An arginine on a helix of the target, a tail fiber assembly protein from Serratia, stood out at the binding site, where the starting minibinder met it with both acidic and hydrophobic side chains. All structures and binding effects described here were computed, and none was measured.

Target sequence: MNINKKTEDGSMIGPHLEETKANYYFSPSELVFLAGVMKKDYVIAGSWPKDAKPVLDAVYERYTANPPEGMLRGANENGEPCWIKAPPPTQEELSALASRKKDRCMQQAESVIAPLARAARLGIATEGEKTALMQWETYSVMVNRVDVCKAPDIDWPEVPSVA

Starting binder sequence: MIYDIDDYVVEVEDDKIIIGHNDIDLIRGRRGKILPLRVAGKKYLVQVPNKEALKVLEKLEKILQ

Co-folded model of the target and the binder:
């Protein structure tokens, strides 16, 4: 019986030890790559996945490049990076996208409204500024009422025209 | 805080910076490399979709100062 014959031959070649010192690791569950030399910092931050596996530098370079059209990075049955077809957004993803758009629209409206409202309060707003204020405040109210759970079937309020 | 820098969307949290190509990249969270980096004097875990996205940190540095 050759219990240790083949394993010892392979084990004496430092590739096993050098693989544990790999520059990059991949987590199939998190779909992220991690720098091996920075493992302490990942662990302190609670970000080192338990399923992280070493990967060749060439694999890292390939799967951190821009994906082919219509593809995104996934993991195969062996826990290795691969390109998969990008699925259509789920309802939860569509609602989250709409929520981010709503937040951006609200922030834009507030940034435009604040100086206009100040000018009006101080009695120095021009007629154009008063008109813009009314338009942007109306827009802000309508955006705030958007129900993001109805994405993608949302009638977004029209952004006020430039003065 | 969420920033649009060049062609990237950048989310800054207390100890994380997440860079993605668009909002769905950030929402899906299925991309990138995590690097411990110092930005504007503070340590962050920076998640990037590719190596070229690291250039965004130069502009972000000025914003966070």
């Amino acid at each position: 019986m050759n219990i240790n014959k083949k394993t010892e031959d392979g084990s004496m070649i430092g590739p096993h030890l050098e693989e544990t010192k790999a520059n990059y690791y991949f987590s199939p569950s998190e779909l992220v790559f991690l720098a091996g030399v920075m493992k302490k910092d990942y662990v302190i931050a609670g970000s080192w996945p338990k399923d992280a596996k070493p990967v060749l530098d060439a694999v890292y370079e390939r799967y951190t490049a821009n994906p082919p059209e219509g593809m995104l990075r996934g993991a195969n049955e062996n826990g290795e990076p691969c390109w998969i077809k990008a699925p259509p957004p789920t309802q939860e993803e569509l609602s989250a996208l709409a929520s981010r758009k709503k937040d951006r629209c609200m922030q834009q409206a507030e940034s435009v409204i604040a100086p206009l409202a100040r000018a009006a309060r101080l009695g120095i707003a021009t007629e154009g500024e008063k008109t813009a204020l009314m338009q942007w405040e109306t827009y802000s109210v309508m955006v705030n009422r958007v129900d993001v759970c109805k994405a993608p079937d949302i009638d977004w309020p029209e952004v006020p025209s430039v003065a | 805080m969420i920033y649009d820098i060049d062609d990237y969307v950048v989310e800054v949290e207390d100890d994380k910076i997440i860079i993605g190509h668009n909002d769905i990249d950030l929402i899906r969270g299925r991309r990138g490399k995590i690097l411990p980096l110092r930005v504007a004097g503070k340590k962050y875990l920076v998640q990037v979709p590719n190596k070229e996205a690291l250039k965004v940190l130069e502009k972000l540095e000025k914003i966070l100062q």

The binder's first helix lay against this arginine, Arg100, while its fourth strand paired with the target's backbone at Phe33. Each mutant was compared with the parent sequence, the best design up to that point.

## Mutant I27K+I34F

Predicted affinity after I27K+I34F fell below that of the parent sequence. Binder Ile27 had packed against target Glu93, Ala96, Leu97 and Arg100, and binder Ile34 against target Tyr42. The mutant had no reliable docked structure. Lysine may have been repelled by Arg100, but the mutations were not separated.

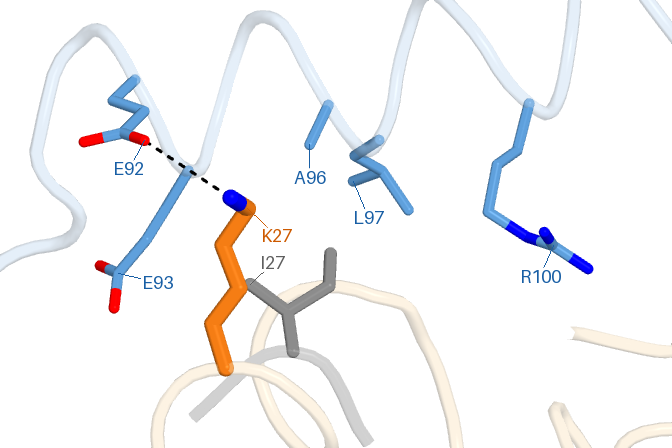
I27K near target Glu93, Ala96, Leu97 and Arg100, with the old side chain gray, the new one orange and target residues blue. In every panel, a dashed line is a polar contact in that particular model; the description keeps to bonds found in a majority of the models.

## Mutant L26D+I27E

L26D+I27E was predicted to lower affinity. Both original helix residues had packed on target Arg100, and the mutant could not be placed with confidence. Acids might have paired with the arginine, but presumably did not make up for the lost hydrophobic surface.

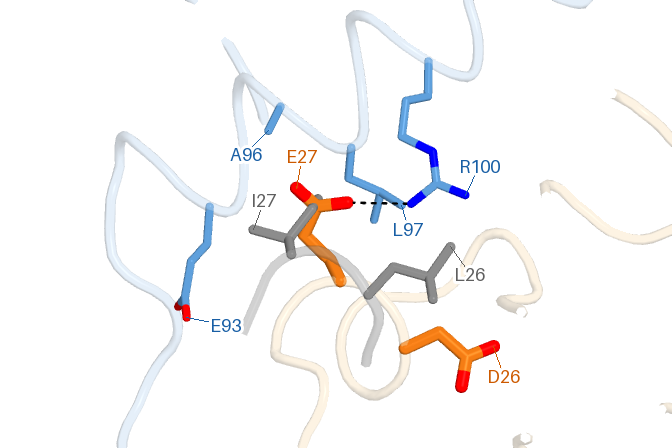
L26D and I27E near target Glu93, Leu97 and Arg100.

## Mutant K33Q+P36I

K33Q+P36I was a predicted setback. In the binder's fourth strand, Lys33 had rested on target Tyr24 and Tyr60, and Pro36 on target Met38, Asp41 and Tyr42. The mutant's binding mode was uncertain, and either change could have been responsible.

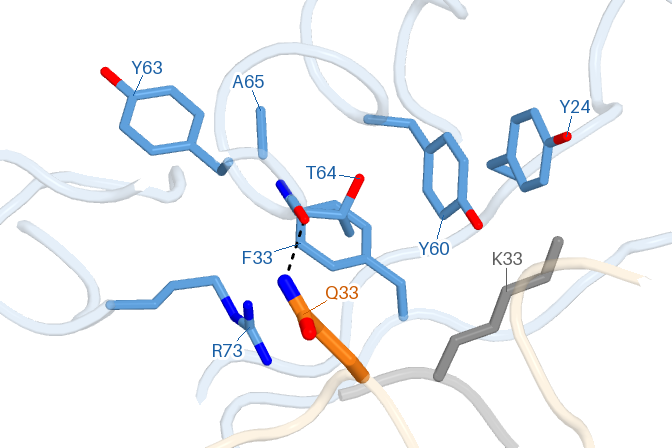
K33Q near target Tyr24, Phe33 and Tyr60.

## Mutant D23Y+I34F

With D23Y+I34F, the complex was expected to be less stable. Binder Asp23 had formed a salt bridge with target Arg104, which tyrosine cannot do, and phenylalanine added bulk where binder Ile34 had met target Tyr42. No dependable model distinguished these possible costs.

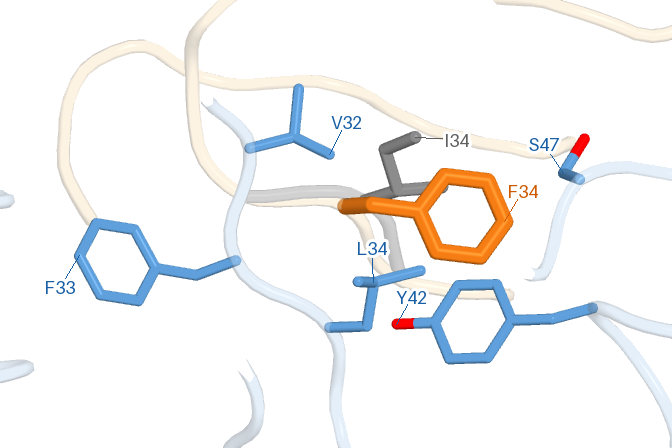
I34F laid onto the earlier design's pose, near target Val32, Leu34 and Tyr42.

## Mutant E11R+P49A

E11R+P49A left computed affinity below that of the parent sequence. Binder Glu11 had formed a salt bridge with target Arg100, whereas binder Pro49 only grazed target Thr64. Charge reversal was a plausible cause, although the mutant did not dock convincingly and neither mutation was tested alone.

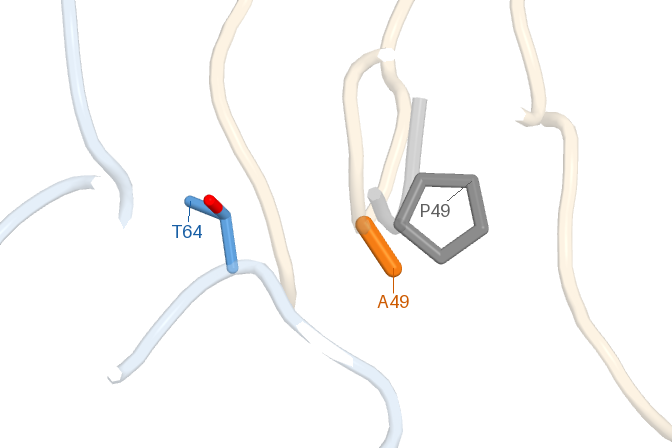
P49A near target Thr64.

## Mutant I34R

I34R was predicted to enhance affinity and became the parent sequence. Binder Arg34 kept the isoleucine's backbone hydrogen bonds to target Phe33 and Tyr42 and its packing on Tyr42. It added packing on target Val32 and Leu34, a salt bridge with Glu30 and a hydrogen bond to the Ser47 backbone. Arginine probably suited the site because its aliphatic stem could pack while its charged tip reached polar partners.

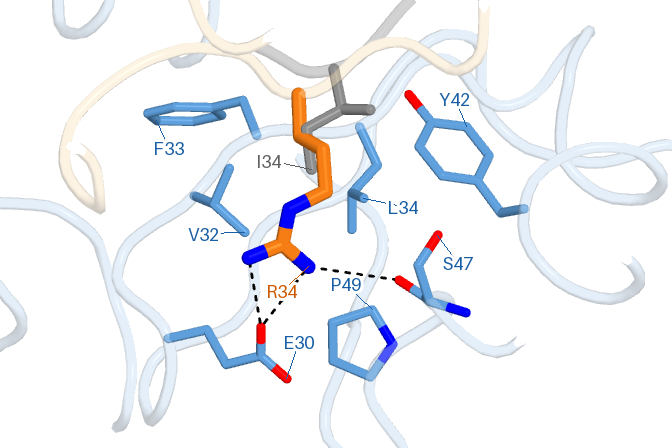
I34R near target Glu30, Val32, Tyr42 and Ser47.

## Mutant I27P+R34V

I27P+R34V was a large predicted setback, with no trustworthy pose. Proline could have distorted the binder helix where it packed on target Glu93, Ala96 and Leu97, and valine could not reproduce the arginine's salt bridge with target Glu30. Their separate effects were unknown.

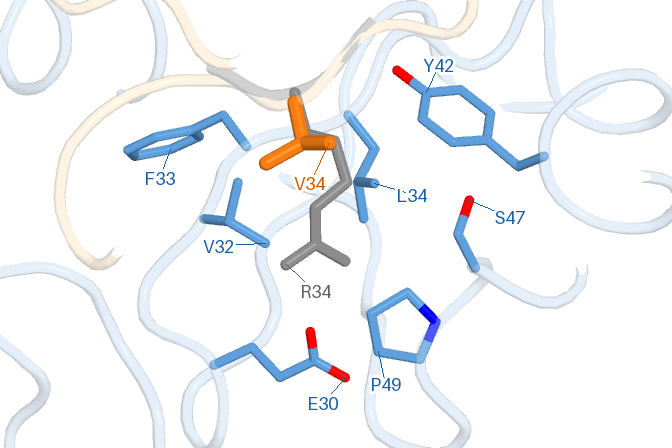
R34V laid onto the earlier design's pose, near target Glu30, Val32 and Tyr42.

## Mutant K33L

With K33L, the modelled complex became much more stable, and the mutation was carried forward. Binder Lys33 had packed on and hydrogen-bonded to target Tyr60, whereas leucine packed on target Phe33. Elsewhere, binder Asn50 gained contact with target Ala65, and binder Arg31 left target Leu72. This aromatic patch apparently favored a nonpolar side chain over a charged one, even at the cost of a hydrogen bond.

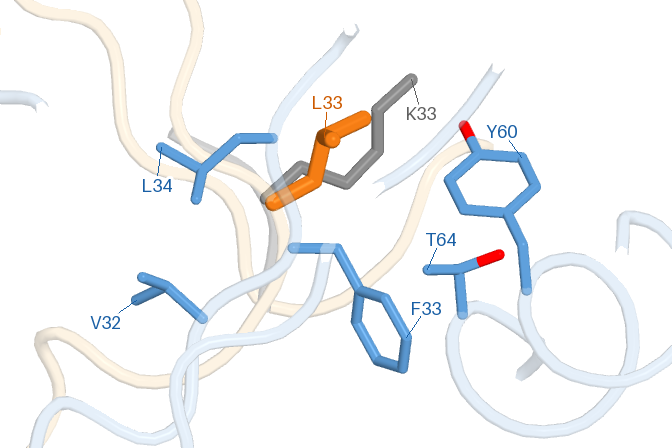
K33L near target Phe33, Leu34 and Tyr60.

## Mutant R34F

Predicted affinity after R34F dropped below that of the parent sequence. Phenylalanine kept the backbone hydrogen bonds and packed on target Val32 and Ser47, but lost the Glu30 salt bridge, the Ser47 hydrogen bond and the Tyr42 packing. These losses seemingly outweighed a new salt bridge between binder Asp4 and target Arg104.

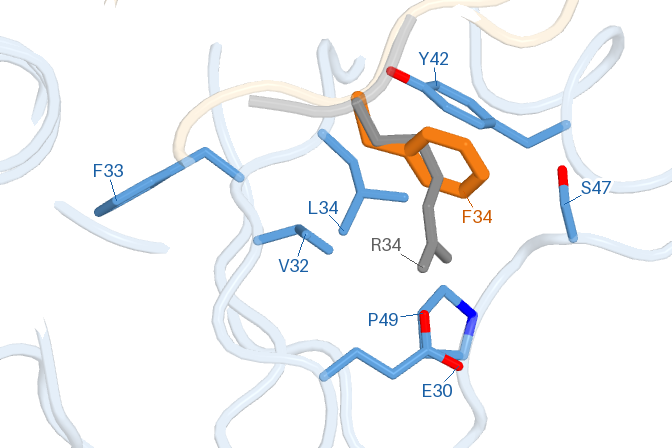
R34F near target Glu30, Val32, Tyr42 and Ser47.

## Mutant L33N

L33N was computed to lower affinity sharply. Where leucine had packed on target Phe33, asparagine only brushed Phe33, Tyr60 and Thr64, and binder Asn50 lost contact with target Ala65. The polar amide was probably a poor cover for the aromatic surface.

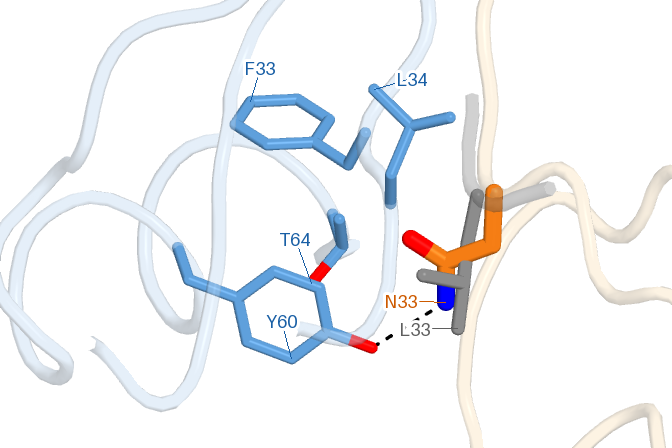
L33N near target Phe33, Tyr60 and Thr64.

## Mutant R28L+Q47R

R28L+Q47R was a major setback in the predictions. Binder Arg28 had formed a salt bridge with target Glu93 and hydrogen bonds to the backbone of Pro87 and Pro88, while binder Gln47 scarcely met target Val32. Leucine can make none of these polar bonds, making it the likelier cause, but it was not tested alone and the mutant's placement was unresolved.

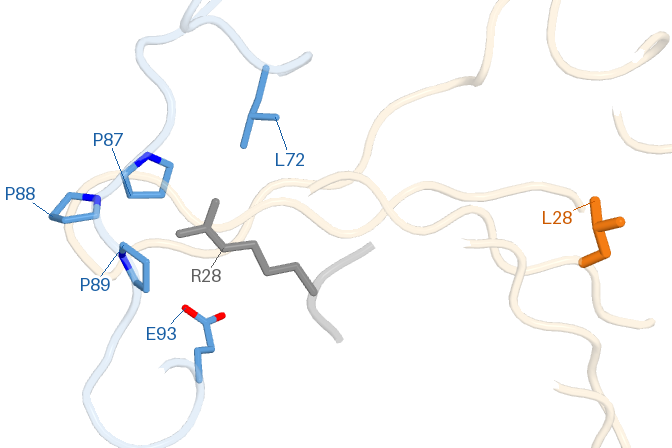
R28L laid onto the earlier design's pose, near target Pro87, Pro88 and Glu93.

## Mutant L35Y

The complex was expected to be less stable with L35Y. Binder Leu35 had lightly touched target Ala35, Met38 and Tyr42, and tyrosine packed on Met38. Binder Arg31 gained contacts with target Arg73, while binder Asn50 left target Ala65. These changes did not clearly explain the decline.

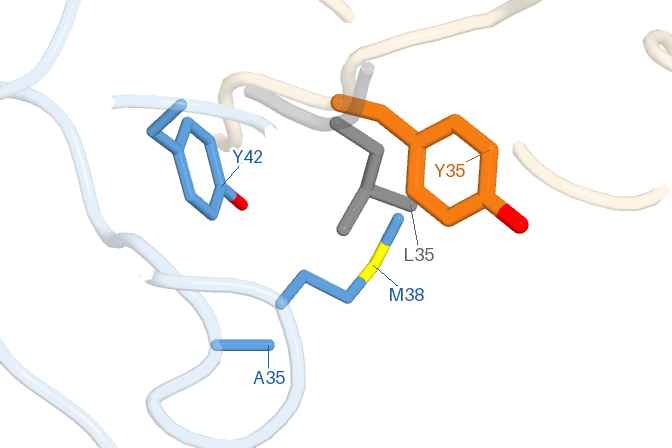
L35Y near target Ala35, Met38 and Tyr42.

## Mutant D4E+I24E

D4E+I24E raised predicted affinity above that of the parent sequence, and both mutations were kept. Binder Glu4, in the first strand, formed a salt bridge with target Arg104, which the shorter aspartate had only grazed. Binder Glu24 gave up the isoleucine's packing on target Glu93 and Leu97, retaining a faint contact with Leu97.

Binder Arg28 and Lys51 gained contacts with target Pro89 and Tyr60, respectively, while binder Ile27 left target Arg100 and binder Asn50 left target Ala65 and Asn66. The salt bridge may have helped, but neither mutation could be credited alone.

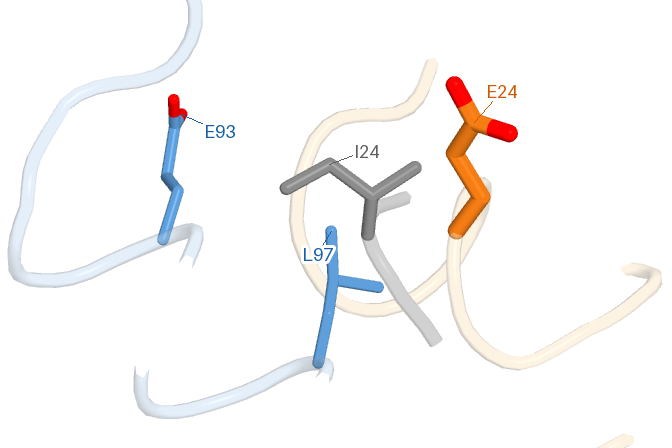
I24E near target Glu93 and Leu97.

## Mutant G32Y

G32Y was modelled as affinity-lowering. Tyrosine kept the glycine's backbone pairing with target Phe33 and added packing on target Thr64 and Arg73. Binder Lys51 exchanged its backbone hydrogen bond to target Tyr60 for a hydrogen bond to target Tyr24. The contacts gave no clear reason, although the start of this strand may have needed glycine's flexibility.

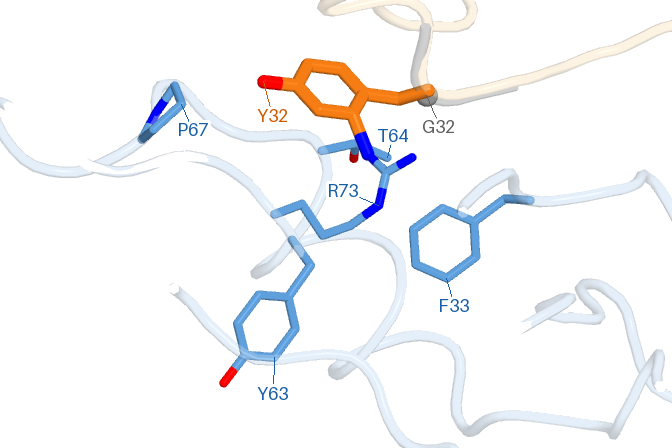
G32Y near target Phe33, Thr64 and Arg73.

## Mutant L33E

L33E was a severe predicted setback. In this parent sequence, leucine packed on target Tyr24, Phe33, Leu34 and Tyr60. Glutamate kept only Phe33 and Tyr60, adding a hydrogen bond to the latter. Binder Leu37 also lost contact with target Met38, and binder Lys51 its bond to Tyr60. As with lysine, a hydrogen bond apparently could not pay for a charge in this hydrophobic patch.

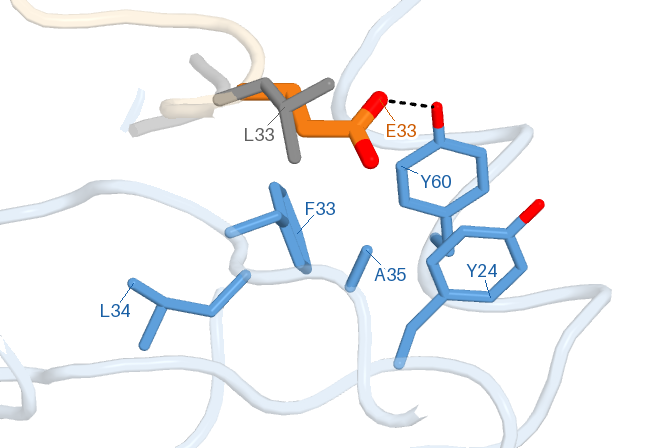
L33E near target Tyr24, Phe33, Leu34 and Tyr60.

## Mutant E24H

With E24H, the computed complex was less stable. Histidine packed on target Leu97, which glutamate had hardly reached. Binder Glu11 and Ile27 regained contact with target Arg100, and binder Arg34 with target Leu34. These added contacts left the decline unexplained.

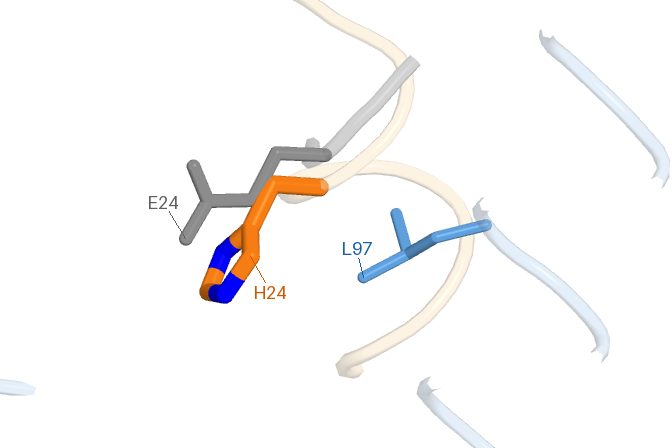
E24H near target Leu97.

## Mutant R30E

Predicted affinity after R30E was about level with that of the parent sequence, which was retained. Binder Arg30, in a loop, had packed on target Pro67, whereas glutamate found no lasting partner. Binder Arg31 gained contact with target Leu31. The charge at binder position 30 seemed to matter little.

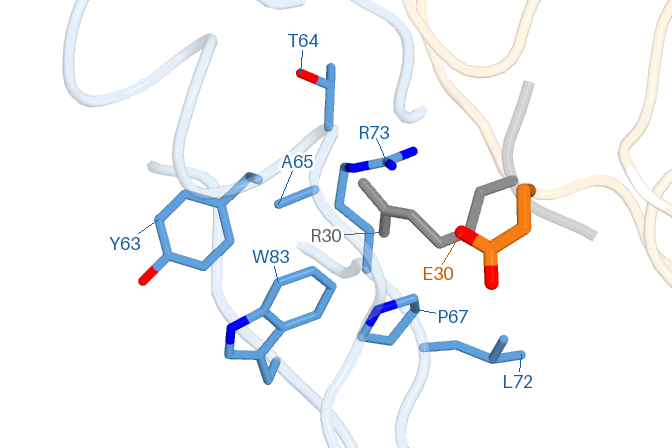
R30E near target Pro67, Leu72 and Arg73.

## Final design and site preferences

The best design carried D4E+I24E+K33L+I34R. It was predicted to bind far better than the starting binder, with a confidently modelled interface.

Final binder sequence: MIYEIDDYVVEVEDDKIIIGHNDEDLIRGRRGLRLPLRVAGKKYLVQVPNKEALKVLEKLEKILQ

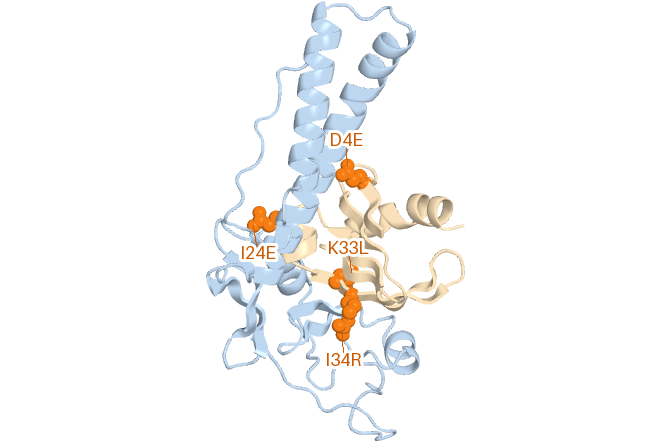
The final complex, with the target pale blue, the binder pale orange and side chains that differ from the start as orange spheres.

The predictions favored a binder strand paired with the backbone of target Phe33, with the clearest preferences at binder positions 33 and 34. Position 33 called for a nonpolar side chain, leucine, against target Tyr24, Phe33, Leu34 and Tyr60, rather than lysine, asparagine or glutamate. Position 34 called for a long basic side chain, arginine, reaching target Glu30, rather than isoleucine or phenylalanine. Tyrosine was disfavored in place of binder Gly32 or Leu35.

Evidence elsewhere came mainly from double mutants and was less certain. It favored keeping hydrophobic binder Ile27 against target Ala96 and Leu97, binder Arg28 against target Glu93 and the Pro87 backbone, and acids at binder positions 4 and 23 facing target Arg104 and Arg100. Glutamate was preferred to histidine at binder position 24. Replacements that merely added packing were best avoided, since more contact did not reliably improve predicted binding.